Q: The target is a catechol 2,3-dioxygenase-like lactoylglutathione lyase family enzyme from Chitinophaga.

Target sequence: MKLNHANLPVPDVPALRDFFVQYFHFTVLAAPAPDKFVVLRDDAGFILNLMQAKESPEESGYPRNFHIGFFVDTPEQVRAQYAALNAAGIRTGDMEELRRGGFSSVTFYCHAPGGLLVEVSSQS

Starting minibinder: MSEEEIEELTFDASKFPFFWDDDEGKLYAVDMETGNIYVFELDKETGKFRLYYVDPDGKKILLKPNLTLEEVKERLR

The predicted pose of the binder on its target:
Amino acid sequence: MKLNHANLPVPDVPALRDFFVQYFHFTVLAAPAPDKFVVLRDDAGFILNLMQAKESPEESGYPRNFHIGFFVDTPEQVRAQYAALNAAGIRTGDMEELRRGGFSSVTFYCHAPGGLLVEVSSQS
Amino acid sequence: MSEEEIEELTFDASKFPFFWDDDEGKLYAVDMETGNIYVFELDKETGKFRLYYVDPDGKKILLKPNLTLEEVKERLR
């Protein structure tokens, strides 16, 4: 069993479409209502459905600690993504490296449009 | 698409994200495997829906006119 799709309510569908297409290697599979509903797919076939929030676009941020994450294969890929996002003016947190008990990780978070927190991490 | 394929066309929620656009009176169903777009559009004059497919060029291709709400629901699985 594999998690293979998510429906993500968002305040600004075009902004998040462009963010994921530009920086996270998604392509637009379908855009039936480009301002309200687009379907994105990544290289592994994961489907991210961006849907405009129905009730009120001003009503809100996500709950505290809500985020989505991307695991990448190597620390070098994490560093490359960090540099690319910072060069684009996307706000990031500090990159953290941990080594403990044969476990290792390199991780940072960034702020996607609309207050969505996105994690990028390499773990070994 | 043949008439038999149209009559048997159903939209399983495990394969098709749905989105209802209340302003436009449109229910979108998108095939997550292919990107094919299907629309149930409400005709406010009759209270019935038309089902159409949107091809990759954006052209609307009518599949079924004059569906009742119950007939629309029967196609949603």

A: Every structure and effect described here comes from computer prediction rather than measurement.

Q: For predicted binding, is the binder mutant V39A an improvement or a regression over the starting design?

A: A large regression, and the starting sequence remains the working design. The binder's Val39, in its third strand, has no lasting contact with the target, yet with alanine there no reliable binding arrangement emerges. Contacts don't explain this; the valine may support the binder's own sheet.

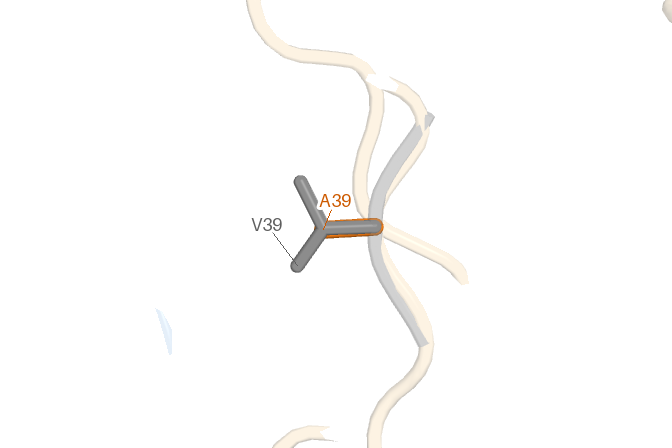
V39A overlaid on the earlier pose, with the old side chain gray, the new one orange and no target residue (blue in these close-ups) near enough to draw. Dashes in these pictures mark polar contacts in a single prediction; some don't hold up in repeat predictions, and the text doesn't count them.

Q: Is the V30P mutant predicted to bind more tightly than the working design?

A: No, far less tightly. Val30, in the binder's second strand, rests against the target's Pro32, Phe37 and Val39, a greasy patch suited to a small hydrophobic side chain. The mutant cannot be placed with confidence. Proline lacks a backbone amide hydrogen and probably distorts the strand.

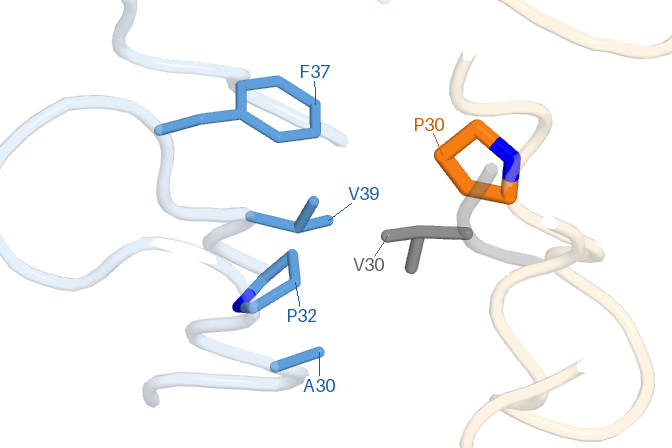
V30P with the target's Ala30, Pro32, Phe37 and Val39.

Q: What do F18Y, W20H and D21Q together do to the modelled strength of the complex?

A: They weaken it greatly, leaving the docking uncertain. All three lie in the binder's first strand. Phe18 only grazes the target's Met51 and Trp20 makes no regular contact, but Asp21 forms a salt bridge with the target's Lys36. Neutral glutamine cannot supply that charge, a plausible cost, though any of the replacements could contribute.

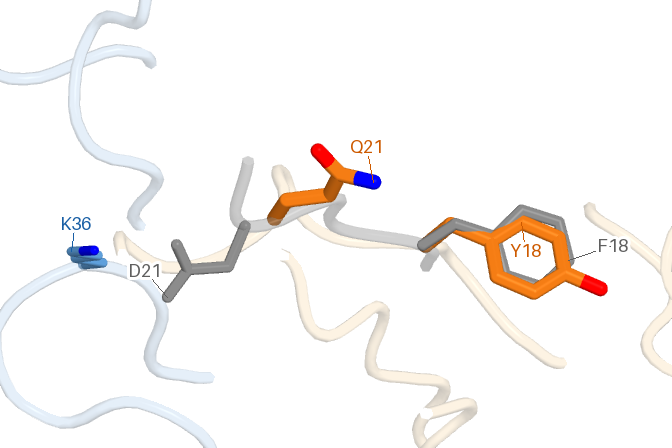
F18Y and D21Q overlaid on the earlier pose, with the target's Lys36.

Q: Is the combination of P17N, D21A and M32F a predicted improvement or regression?

A: A large regression, again without a dependable pose. In the working design, first-strand Pro17 lies against the target's Phe37 and Asn49, Asp21 pairs with its Lys36, and Met32 reaches from a loop to its His5 and Ile47. The mutant puts a polar group by the aromatic ring, removes the charge and stiffens the loop's side chain. These effects can't be separated.

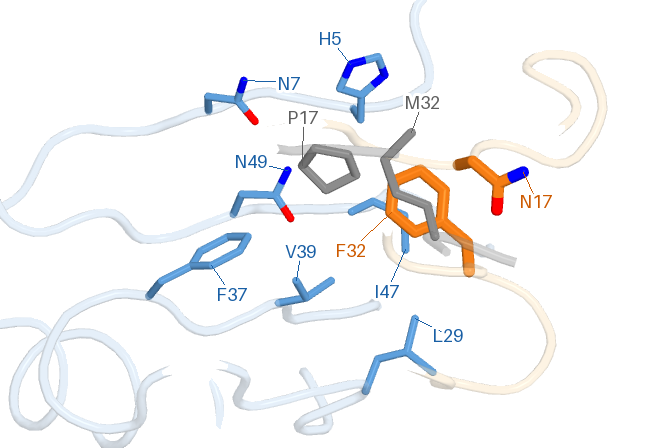
M32F and P17N with target residues including His5, Phe37, Ile47 and Asn49.

Q: Is D21E alone expected to bind more tightly?

A: No, less tightly. Glutamate keeps the negative charge, but it loses the target's Lys36 and merely brushes Lys54 as the binder shifts. The binder's Phe18 now meets the target's Asn49, and its Trp20 meets Ala33 and Lys36. Meanwhile its Phe19 leaves Lys36 and Phe37, and its Pro17 leaves Asn49. Aspartate's shorter reach seems to matter as well as its charge.

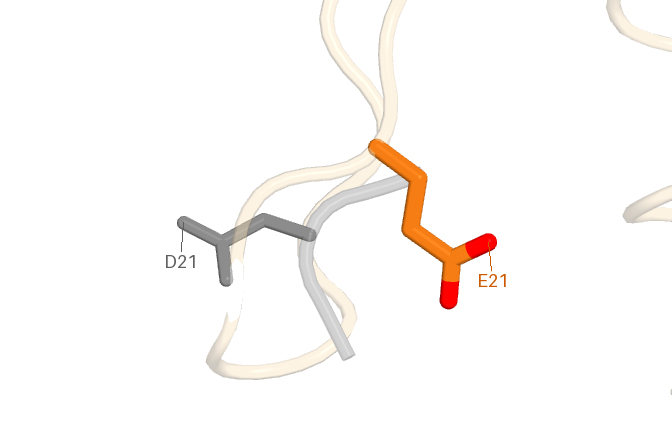
D21E with the old binder overlaid on the new pose and no target residue near enough to draw.

Q: What does F18D do to the predicted strength of the complex?

A: It weakens it. Phe18 only skims the target's Met51, and aspartate skims Met51 and Phe37. Nearby, the binder's Pro17, Val30 and Met32 gain the target's Val39, Ala30 and Leu29, respectively. However, Val30 loses Val39, Met32 loses His5, and the binder's Asp23 loses a salt bridge to Lys36. A charge may sit poorly beside hydrophobic residues, and aspartate is also a poor strand former.

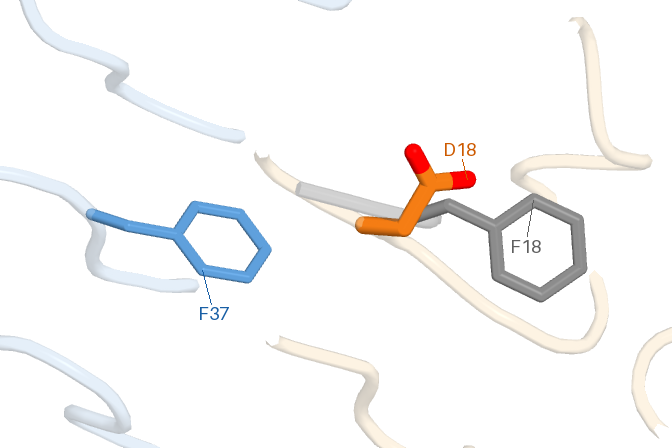
F18D with the target's Phe37.

Q: Do F19W, D21R and M32L make a predicted improvement or regression?

A: A large regression, with no trustworthy placement of the binder. Its first-strand Phe19 normally nestles against the target's Lys36, Phe37 and Met51, where tryptophan may be too bulky. Arginine would put a positive charge near Lys36, and leucine changes the shape presented to His5 and Ile47. None is tested separately.

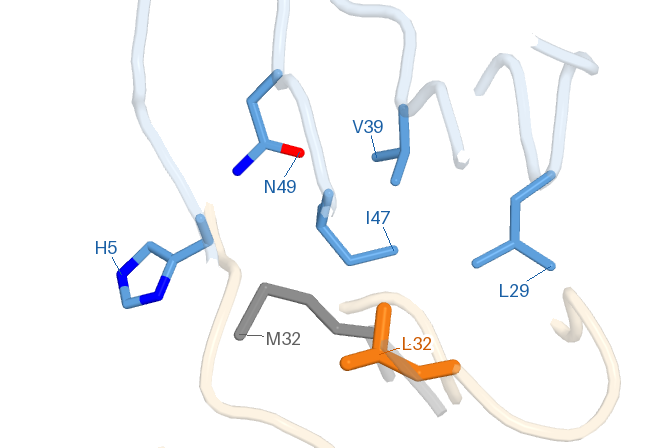
M32L with the target's His5, Leu29, Val39, Ile47 and Asn49.

Q: Is the mutant with F18M, D22E and R50K predicted to bind more tightly?

A: Yes, more tightly, and it becomes the working design. Met18 lightly touches the target's Phe37 and Met51, while the binder's loop position 22 and fourth-strand position 50 have no stable contact before or after. The binder's Val30 gains the target's Ala30, and Asp23 loses its bridge to Lys36. Both changes also accompany F18D, so they don't explain the gain. Methionine may suit this hydrophobic edge, but no single replacement can take the credit.

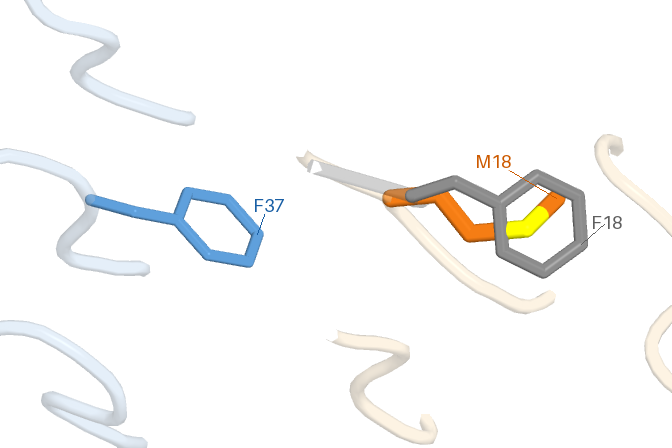
F18M with the target's Phe37.

Q: What does P17A do to the modelled strength of that complex?

A: It strengthens it, and Ala17 joins the working design. The binder's Pro17 sits against the target's Phe37, Val39 and Asn49, whereas alanine keeps only Phe37. Added contact is therefore not the reason. Alanine restores a backbone amide hydrogen and may let the first strand settle better while staying small and nonpolar.

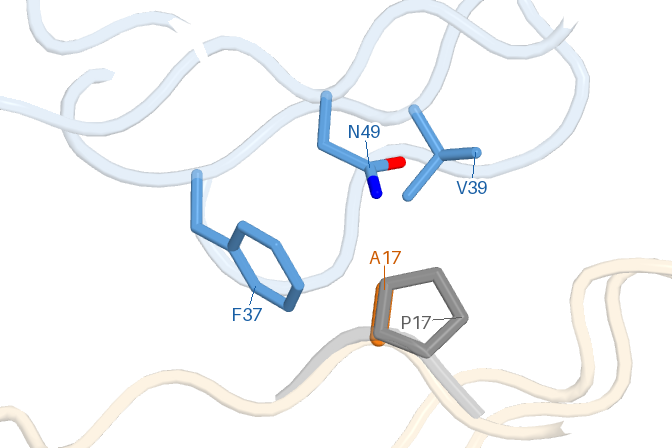
P17A with the target's Phe37, Val39 and Asn49.

Q: Are M32I, G35H and I37T together a predicted improvement or regression?

A: A large regression. Ile32 keeps the target's Ile47 but loses His5. In the binder's third strand, His35 presses on the target's Leu29, where glycine only grazed Leu29 and Ala30. Thr37 hardly reaches Pro32, whereas isoleucine covered both Ala30 and Pro32. The binder's Glu33 also loses its backbone hydrogen bond to the target's Arg41. Thinner hydrophobic cover and crowding at position 35 could both contribute.

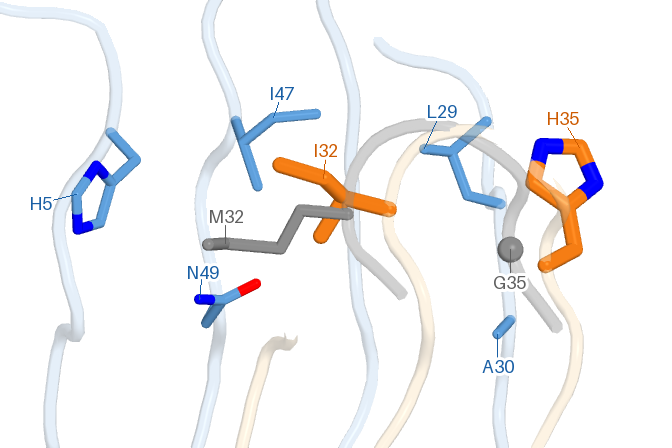
M32I and G35H with the target's His5, Leu29, Ala30, Ile47 and Asn49.

Q: Is D12Q expected to bind more tightly than the working design?

A: No, less tightly. Neither residue at this binder loop position has a persistent target contact, and the binder's Glu7 even gains a salt bridge with the target's Lys54. The contacts leave the loss unexplained, though aspartate might help shape the loop.

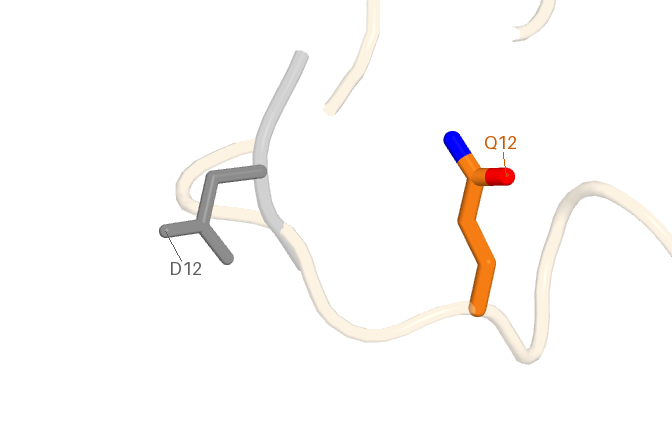
D12Q with the old binder overlaid on the new pose and no target residue near enough to draw.

Q: What does F19I do to the predicted strength of the complex?

A: It weakens it greatly. Isoleucine still meets the target's Phe37 and Met51 but loses Lys36. Being hydrophobic is apparently not enough here: the broad phenyl ring can also lie along the lysine's carbon chain, which the shorter, branched side chain misses.

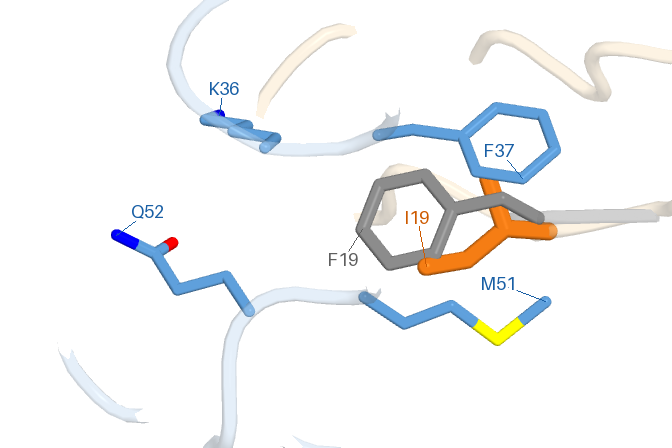
F19I with the target's Lys36, Phe37, Met51 and Gln52.

Q: Is the mutant with F19L, Y28M and I37M a predicted improvement or regression?

A: A large regression, with no well-defined docking. Besides Phe19, it replaces second-strand Tyr28, which covers the target's Pro32, Ala33 and Phe37, and Ile37, which covers Ala30 and Pro32. The new residues are all hydrophobic, so the loss of flat rings and firm shapes is a likely cause, though it can't be pinned on one position.

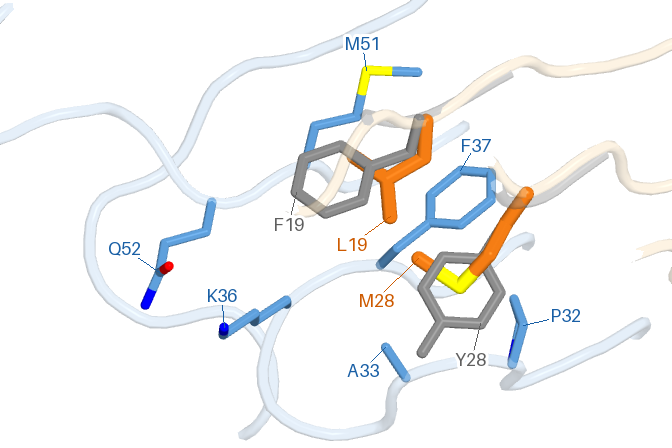
F19L and Y28M overlaid on the earlier pose, with target residues including Pro32, Lys36, Phe37 and Met51.

Q: Is F19T predicted to bind more tightly?

A: No, far less tightly. Like isoleucine, threonine retains the target's Phe37 and Met51 and gives up Lys36. It is smaller still and brings a hydroxyl to a largely nonpolar site. The two single replacements together suggest that this position needs phenylalanine's reach and flat face.

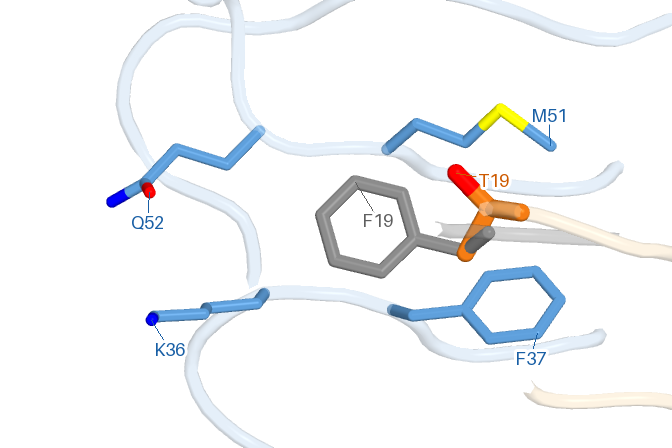
F19T with the target's Lys36, Phe37, Met51 and Gln52.

Q: What do F19Y, E22L and Y28N do to the computed strength of the complex?

A: They weaken it greatly. Tyr19 preserves the contacts with the target's Lys36, Phe37 and Met51. Leu22 gives up glutamate's faint touch on Lys54, and Asn28 keeps Pro32 and Phe37 but loses Ala33. A small polar residue probably covers that patch poorly, although the added hydroxyl at 19 or the lost charge at 22 may also count.

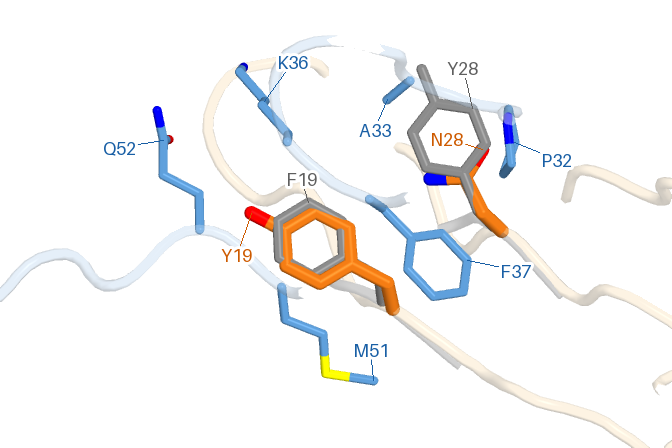
F19Y and Y28N with target residues including Pro32, Ala33, Lys36, Phe37 and Met51.

Q: Do E22Y, Y28W and M32F make a predicted improvement or regression?

A: A regression. Tyr22 loses the glancing contact with the target's Lys54. Trp28 holds Pro32 and Phe37 but not Ala33, and Phe32 meets His5 and Ile47 just as methionine does. The bigger rings find no new partners and may fit less well, but their individual effects are unknown.

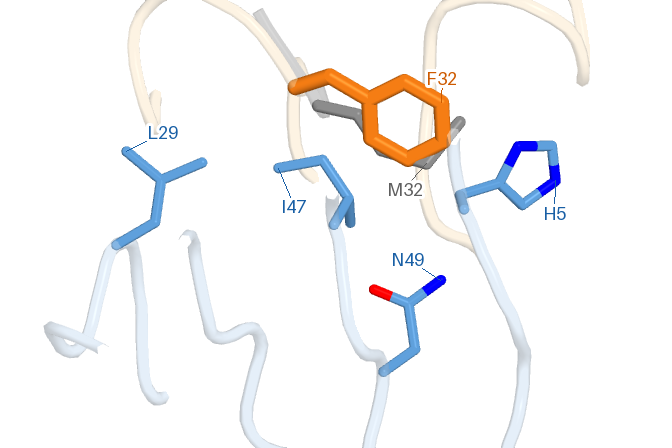
M32F with the target's His5, Leu29, Ile47 and Asn49.

Q: Which design is best overall?

A: The one carrying P17A, F18M, D22E and R50K. It has a confidently modelled interface and is predicted to bind far better than the start.

Final sequence: MSEEEIEELTFDASKFAMFWDEDEGKLYAVDMETGNIYVFELDKETGKFKLYYVDPDGKKILLKPNLTLEEVKERLR

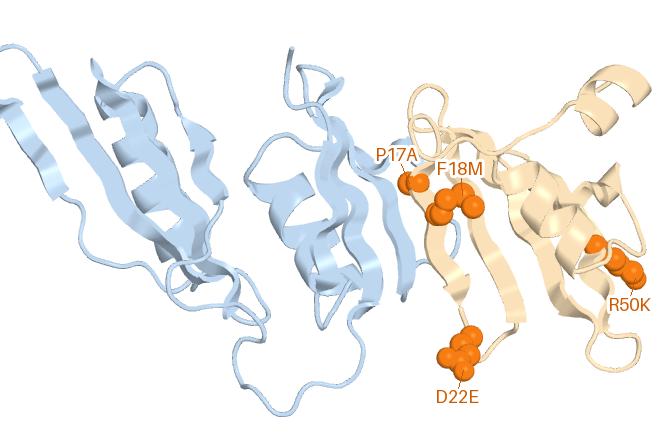
The final complex, with the target pale blue, the binder pale orange and side chains that differ from the start as orange spheres.

Q: What does this target want from a binder?

A: The predictions favor a sheet that presents nonpolar side chains to the target's Phe37 and the patch around Ala30 and Pro32. On the binder, single replacements support small alanine at 17, phenylalanine at 19, valine at 30, and aspartate at 21 to pair with the target's Lys36. Combined replacements suggest, less firmly, keeping Tyr28 and Ile37 over the target's Pro32, Met32 against its His5 and Ile47, and Gly35 beside its Leu29. The binder's Glu33 adds a backbone hydrogen bond to the target's Arg41.

The predictions disfavor proline at binder positions 17 and 30, aspartate at 18, short branched side chains at 19, and even the modest lengthening of Asp21 to glutamate. They also favor keeping the binder's Asp12 and Val39, which matter despite having no steady contact with the target.